The surface that this minibinder covers is a patch of β-sheet and neighbouring loops on the maltose-specific EIICB component of a PTS system from Actinomycetaceae. It mixes hydrophobic side chains with several arginines. All structures and outcomes here come from computation, and none from laboratory measurement.

Target sequence: METASLLLQSLGGTSNIQDIEPCMLRIRIEVKSPEKVDDTGLRLPEVLAVVRSGHVIQLVLGAGAGKIALQMLHLCLPHGVSAGTQRSVSHALL

Starting binder, 89 residues: PPLSRAELEALFERLLPELVAEMDSKGINGKAFKQFMEVLKPRIPDPEDAIELMKSLAADFIREGKDYIFELKDENGNIHTFLMTLKNQ

The predicted pose of the binder on its target:
Amino acid sequence: METASLLLQSLGGTSNIQDIEPCMLRIRIEVKSPEKVDDTGLRLPEVLAVVRSGHVIQLVLGAGAGKIALQMLHLCLPHGVSAGTQRSVSHALL
Amino acid sequence: PPLSRAELEALFERLLPELVAEMDSKGINGKAFKQFMEVLKPRIPDPEDAIELMKSLAADFIREGKDYIFELKDENGNIHTFLMTLKNQ
């Protein structure tokens, strides 16, 4: 969870995120403002490589990339959308 | 039967120059991609994963035709940066 939060912070915060797509071994992120991305902050031990092109950043993380992508997506969703929904059960299954 | 490690390493070694040649034929700096994959491959424990990643990234570069910046840290902590451009500068 801390890795996902640190990555989002380095990507310019949740407000800068346009899209997050898990891929095998990596996460593809589209940002609104590439100039807000902190490259140094993306160099976490878990991040094997950073691939950048325009608004698209890909983080190569290896086998755990899918889990971190889901955690990042979760942090981008607002809390309190609806208490007691079937989605609460689905989140527990993750 | 699953490919052996030697067979997977041979496949990687065969595919990489083919992808580089395709990039070069389209005006993309395939040498930068080759150098990036050579530094990255040892850090990916499963050779099938290394092949799949190589194929996926190469497909993106060939399809999109954009400039890319690759950054990674090697096993000694040195940061490598590769710039892959559409045209000779």
């Amino acid at each position: 969870m801390e890795t996902a939060s640190l990555l989002l912070q380095s990507l310019g915060g949740t407000s800068n995120i346009q899209d997050i797509e898990p891929c095998m071994l990596r996460i593809r992120i589209e940002v609104k403002s590439p100039e807000k991305v902190d490259d140094t902050g993306l160099r976490l031990p878990e991040v094997l490589a950073v691939v950048r092109s325009g608004h698209v950043i890909q983080l190569v993380l290896g086998a755990g990339a899918g889990k971190i992508a889901l955690q990042m997506l979760h942090l981008c969703l607002p809390h309190g959308v609806s208490a007691g929904t079937q989605r609460s059960v689905s989140h527990a299954l993750l | 039967p699953p490919l052996s490690r030697a067979e997977l390493e041979a496949l990687f070694e065969r595919l990489l120059p083919e992808l580089v040649a395709e990039m070069d034929s389209k005006g993309i700096n395939g040498k930068a991609f080759k150098q990036f994959m050579e530094v990255l491959k040892p850090r990916i424990p499963d050779p099938e994963d290394a092949i799949e990643l190589m194929k996926s990234l190469a497909a993106d570069f060939i399809r999109e035709g954009k400039d890319y910046i690759f950054e990674l840290k090697d096993e000694n902590g040195n940061i490598h940066t590769f710039l892959m451009t559409l045209k000779n500068q």

At the start, the binder's first strand pairs with the backbone of target Val50 and Arg52. Its third helix lies across target Leu25, Arg26 and Arg28, and its second helix meets target Leu48 and Ala49. Every replacement is in the binder, and each variant is made from the best design so far and compared with it.

What does R43M/F70W do? It gives a poorer predicted binder than the start. Binder Met43 touches target Leu48 as the arginine did, and Trp70 in the first strand still rests on target Val51. Elsewhere, binder Asp60 loses its salt bridge to target Arg28, which may contribute, though neither replacement can be singled out.

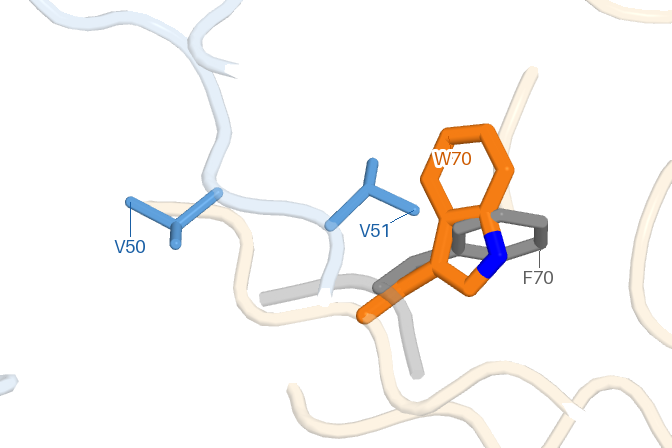
F70W beside target Val50 and Val51, with the old binder laid onto the new pose, the old side chain gray, the new one orange and target residues blue. In every panel, a dashed line is a polar contact in that particular model; the description keeps to bonds found in a majority of the models.

How does L57E/I69G fare? This variant is a far poorer predicted binder. In the third helix, Glu57 keeps the leucine's contact with target Arg26 and adds a salt bridge, but binder Asp60 loses its bridge to target Arg28. Binder Gly69 retains the backbone hydrogen bond to target Arg52. Glycine is flexible and generally a weak strand former, so it may destabilize the pairing strand.

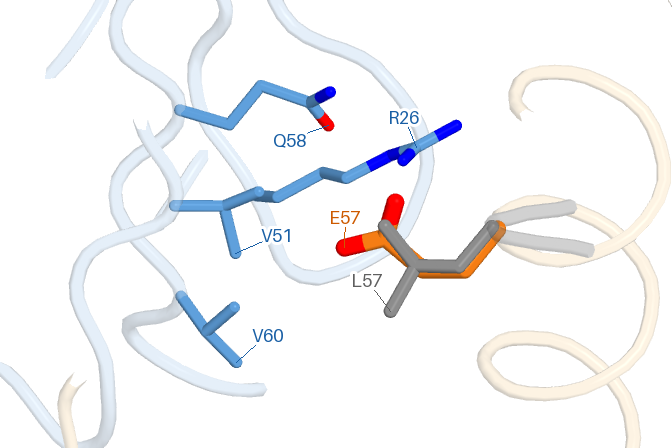
L57E with target Arg26, Val51, Gln58 and Val60.

What follows from L72V? The result is a better predicted binder, and the replacement is carried forward. Valine sits against target Ala49 as leucine did, while neighbouring binder Lys73 gains hydrogen bonds to the backbones of target Leu44 and Leu48. A like-charge approach between binder Glu71 and target Asp39 also disappears. Valine is small and β-branched, and may let the first strand settle closer and extend its pairing.

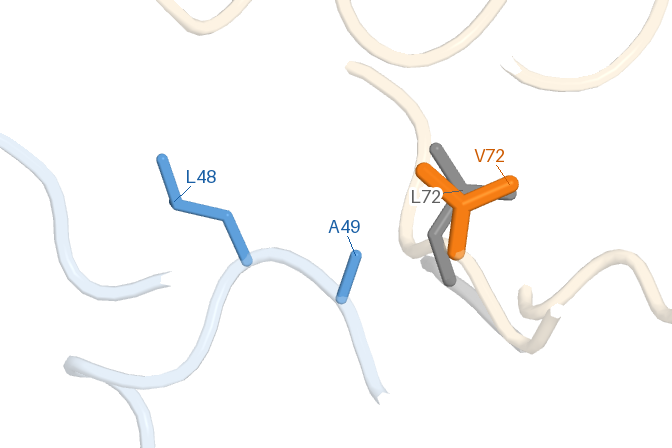
L72V next to target Leu48 and Ala49.

And Y68R/L86V? This pair makes a better predicted binder and becomes the best design so far. In the first strand, Tyr68 touched target Val51 and Ser53, whereas Arg68 here touches only Val51. Binder loop position 86 has no lasting target contact with either side chain. Binder Asp60 trades its salt bridge with target Arg26 for a hydrogen bond to target Gln58. These contacts do not clearly explain the gain.

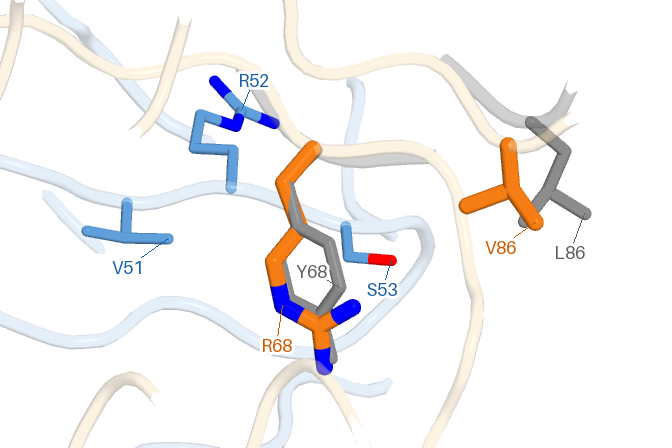
Y68R/L86V, with target Val51, Arg52 and Ser53.

What happens with L53I/F61V, both in the third helix? The variant is a poorer predicted binder. Binder Ile53 keeps the contact with target Leu25 and adds target Val60, but Val61 no longer reaches target Val51 as the phenylalanine did. Binder Lys73 loses its backbone pairing with target Leu48, and binder Leu40 leaves target Val60. Together, the losses appear to outweigh the added contact.

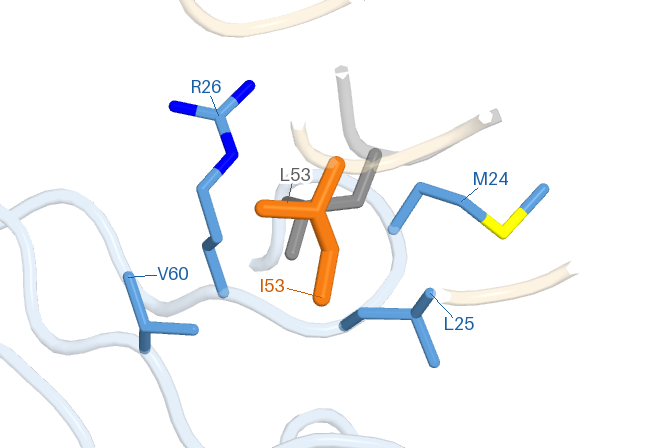
L53I among target Met24, Leu25, Arg26 and Val60.

How does R43I/V72Y compare? It is a much poorer predicted binder. Binder Ile43 preserves the contact with target Leu48, but Tyr72 gives up valine's place on target Ala49 and only grazes Leu48. Binder Lys73 loses its backbone pairing, and binder Leu40 parts from target Leu48 and Val60. Since valine also outperforms leucine at position 72, space there is probably limited, although R43I may share the blame.

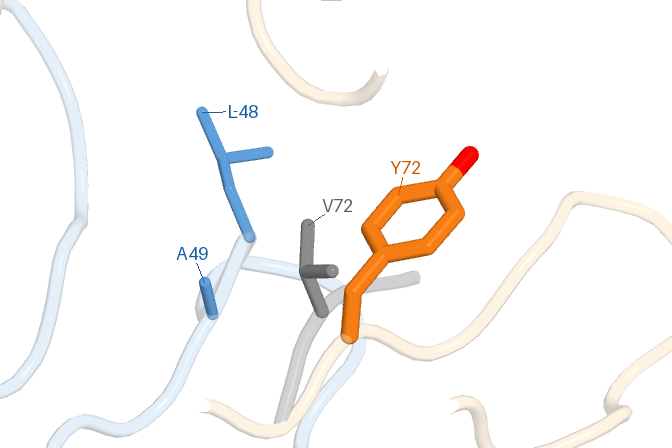
V72Y near target Leu48 and Ala49.

What is the effect of F70K/E71Y in the first strand? A far poorer predicted binder results. Binder Phe70 lay against target Val51, while Glu71 formed a salt bridge with target Arg43 and paired with the backbone of target Val50. Neither new residue holds a consistent contact. The pose shifts, and binder Phe82 pairs with Val50 instead, suggesting that the original side chains help to position the strand.

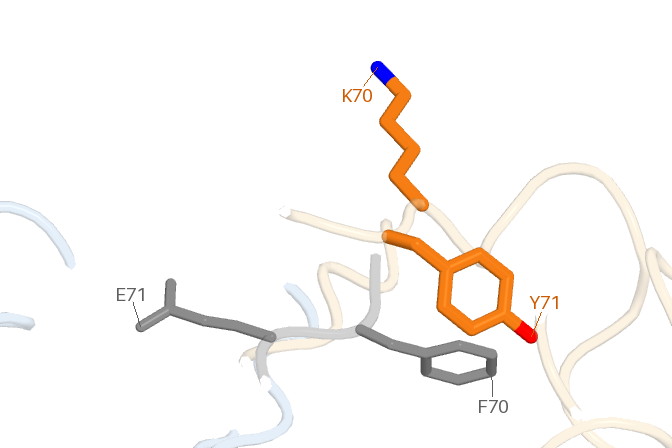
F70K/E71Y, with the old binder laid onto the new pose and no target residue close enough to draw.

What about L53F/F61I? This is a better predicted binder, and both replacements are kept. Where binder Leu53 touched only target Leu25, Phe53 spreads across target Met24, Leu25, Arg26 and Val60. Binder Ile61 loses the contact with target Val51, but binder Phe36 gains one, and binder Ile44 and Asp49 reach target Leu25 and Met24 respectively. The broad ring plausibly fills this largely hydrophobic patch better than leucine or isoleucine, though its effect is not isolated from F61I.

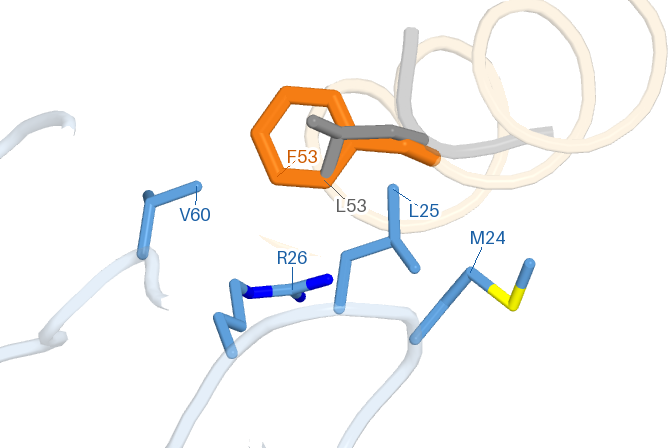
L53F among target Met24, Leu25, Arg26 and Val60.

Where does F53S/S56Q lead? It yields a poorer predicted binder. The small serine at binder position 53 merely brushes target Leu25 and Arg26, giving up Met24 and Val60. Binder Gln56 hydrogen-bonds to target Arg26 just as Ser56 did, so the missing ring is the likelier cause.

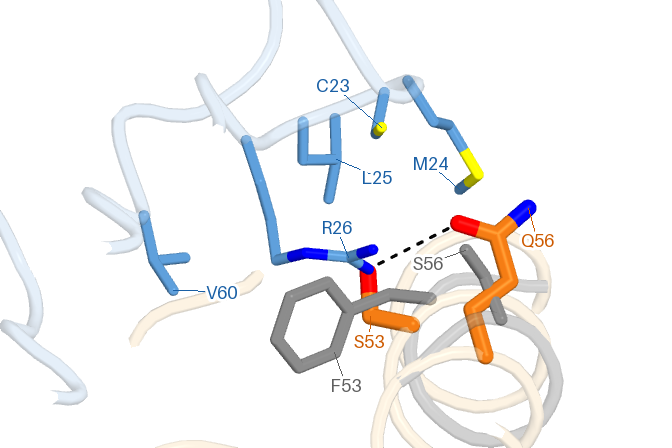
F53S/S56Q with target Cys23, Met24, Leu25, Arg26 and Val60.

How does the design respond to S56E/I79M? Predicted binding is about the same, and the pair is not kept. Binder Glu56 replaces serine's hydrogen bond to target Arg26 with a salt bridge and also bonds to the backbone of target Met24. In the second strand, Met79 makes only glancing contact with target Arg43, against which isoleucine rested. A gain and a loss may cancel, or both may be small.

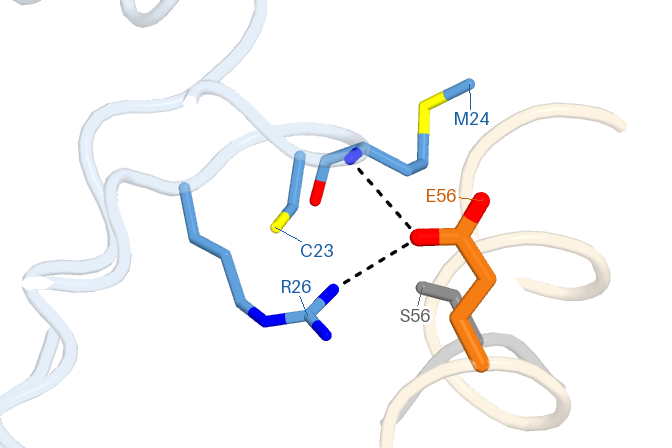
S56E beside target Cys23, Met24 and Arg26.

What do the loop replacements N29D/D67P bring? The variant is neither a better nor a poorer predicted binder. Binder position 29 makes no regular target contact before or after. Binder Pro67 keeps the aspartate's hydrogen bond to target Ser53, and because that bond uses backbone, the side chain may matter little.

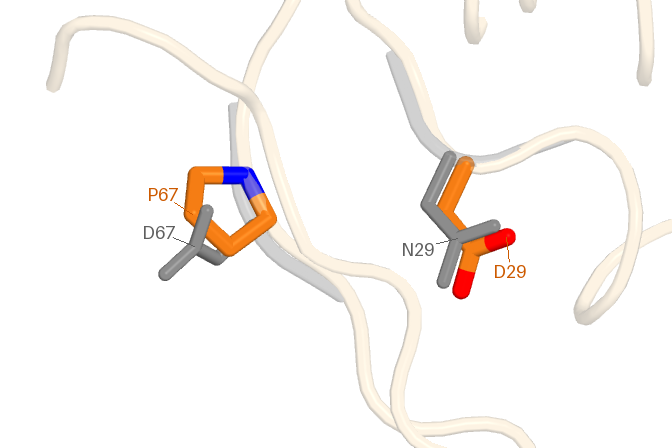
N29D/D67P, with no target residue near enough to be drawn.

How does E52R/I69E turn out? It is a comparable predicted binder. In the third helix, Arg52 leans on target Met24 as glutamate did. Binder Glu69 keeps the backbone pairing with target Arg52, while binder Phe36 slips off target Val51. Position 69 thus seems not to need a hydrophobic side chain, although glycine remains suspect there.

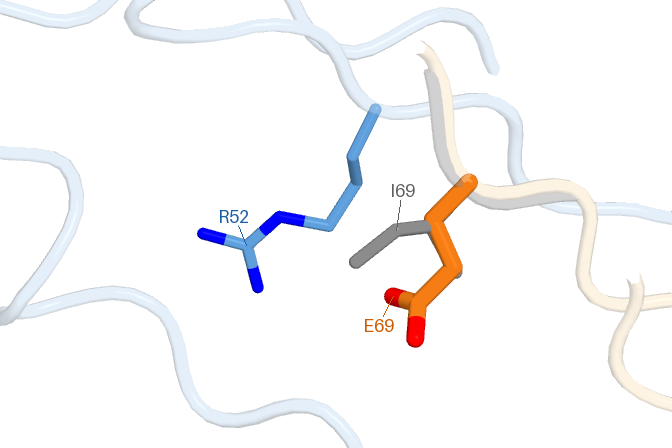
I69E next to target Arg52.

What comes of D49F in the third helix? Predicted binding hardly changes. The ring touches target Met24 and Leu25, both of which aspartate already reached, and binder Phe36 loses its contact with target Val51. A more hydrophobic side chain here finds no new partner and brings no evident advantage.

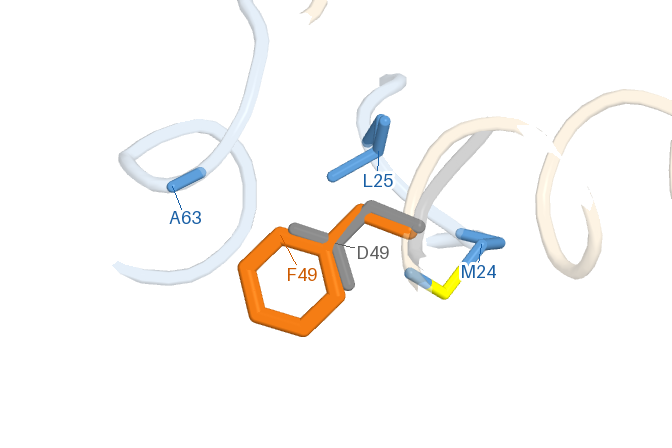
D49F with target Met24, Leu25 and Ala63.

And two tyrosines, D49Y/F53Y? They make a far poorer predicted binder. Both positions lose target Met24 while keeping their other contacts. Binder Glu64 loses a salt bridge to target Arg28, and binder Asp60 exchanges target Gln58 for Arg26. As a ring alone is tolerated at position 49, the hydroxyl groups may be at fault, since burying one without a hydrogen-bond partner is costly. The two effects cannot be separated here.

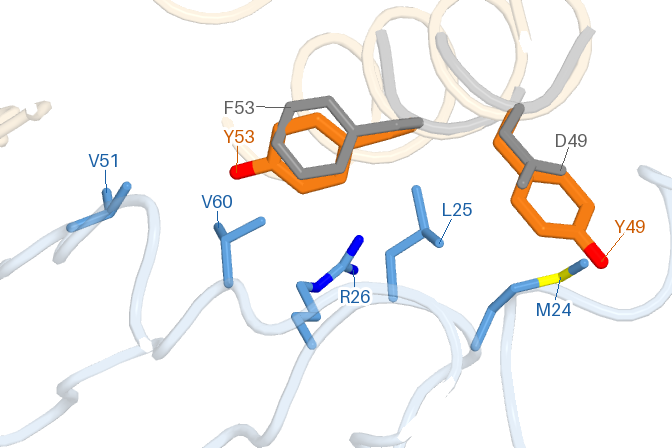
D49Y/F53Y with target Met24, Leu25, Arg26, Val51 and Val60, the old binder laid onto the new pose.

What does D60K/K73L change? The design becomes a much poorer predicted binder. Binder Lys60 loses the aspartate's salt bridge to target Arg28 and hydrogen bond to target Gln58, and its positive charge is probably unwelcome near the arginines. Binder Leu73 abandons lysine's bonds to target Leu44 and Leu48, touching target Asp39 and pairing with target Val50 as the pose shifts. Either replacement could drive that movement.

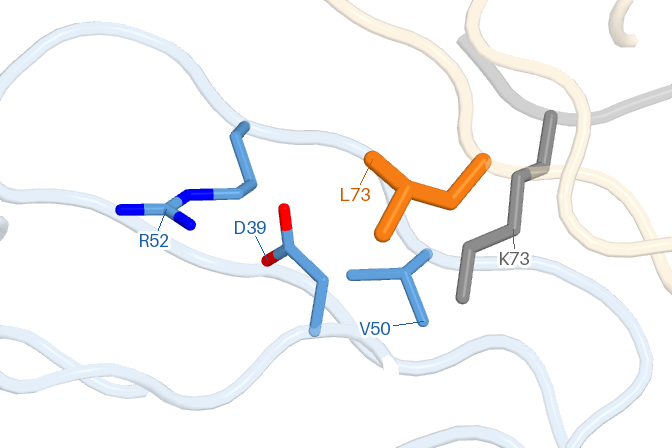
K73L with target Asp39, Val50 and Arg52, the old binder laid onto the new pose.

How does F53Y/K73T perform? It is a poorer predicted binder and adopts a different pose. Binder Tyr53 keeps target Arg26 but leaves Met24, Leu25 and Val60 for Val51 and Gln58. Binder Thr73 touches target Arg43 and pairs with target Val50 in place of Leu48. Both variants that replace Lys73 move the binder, which suggests that lysine helps set the strand's alignment, though neither tests it alone.

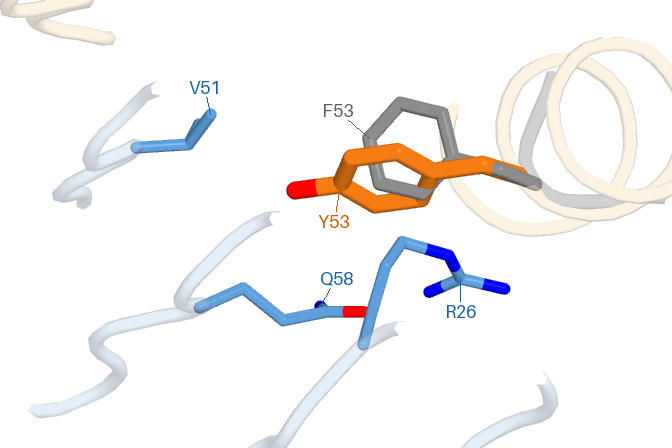
F53Y with target Arg26, Val51 and Gln58, the old binder laid onto the new pose.

What happens with L57F? The variant is about as good a predicted binder as the best design so far. The ring keeps leucine's contact with target Arg26 and adds target Val51, while binder Asp60 swaps its hydrogen bond to target Gln58 for a salt bridge with Arg26. There appears to be room for a larger side chain, but little reward.

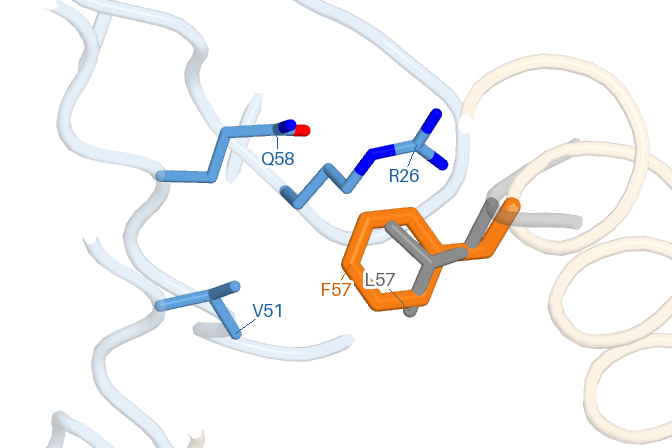
L57F beside target Arg26, Val51 and Gln58.

What does E52R do by itself? It leaves predicted binding essentially level. Binder Arg52 lies against target Met24 as glutamate did, and binder Asp49 loses its contact with that methionine. Reversing the charge has little net effect, perhaps because the contact relies on the side chain's hydrocarbon portion.

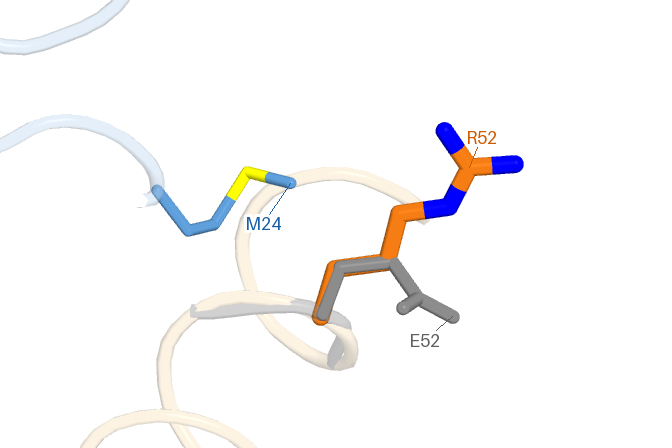
E52R next to target Met24.

And E52K? This too is a similar predicted binder. Lysine maintains the contact with target Met24, and binder Asp49 again loses its own. Glutamate, arginine and lysine all offer a run of methylene groups, which may be all this position needs.

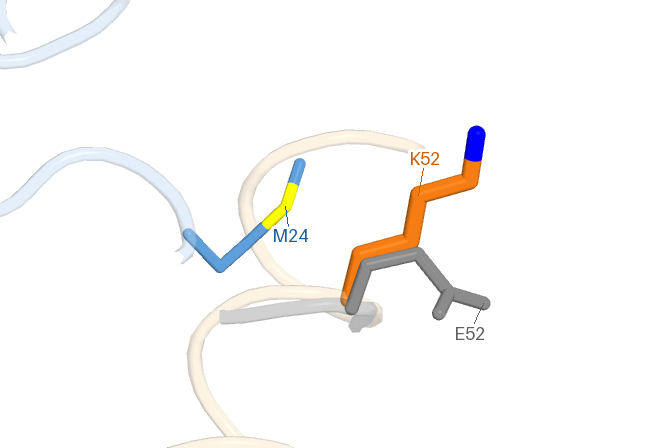
E52K next to target Met24.

The best design overall carries L53F/F61I/Y68R/L72V/L86V. It is a far better predicted binder than the start, and its interface is modelled with confidence.

Its sequence: PPLSRAELEALFERLLPELVAEMDSKGINGKAFKQFMEVLKPRIPDPEDAIEFMKSLAADIIREGKDRIFEVKDENGNIHTFLMTVKNQ

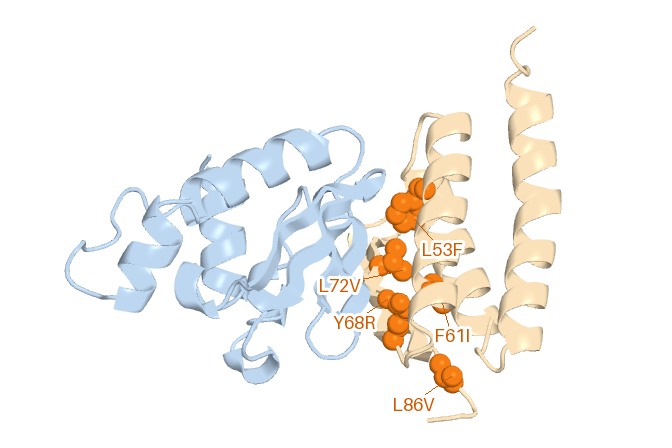
The whole final complex, with the target pale blue, the binder pale orange and side chains that differ from the start as orange spheres.

The predictions favor a binder that pairs a strand with the target's sheet, using the backbones of binder residues 69, 71 and 73 against target Arg52, Val50 and Leu48. Along that strand they favor a compact valine at 72 over target Ala49, the only gain traced to a single replacement. Paired replacements also support keeping binder Phe70 on target Val51, Glu71 opposite target Arg43, and Lys73 bonded to the backbone of target Leu44.

On the third helix, the favored arrangement has phenylalanine at 53 covering target Met24, Leu25, Arg26 and Val60, a hydrogen-bonding side chain at 56 and a hydrophobic one at 57 beside target Arg26, and acids at 60 and 64 facing target Arg28. Binder positions 29, 52 and 67 appear tolerant. The choices to avoid, all inferred from paired replacements, are a bulky ring at 72, glycine in the pairing strand, serine or tyrosine at 53, a positive charge at 60, and loss of the side chains at 70, 71 and 73 that seem to hold the strand in place.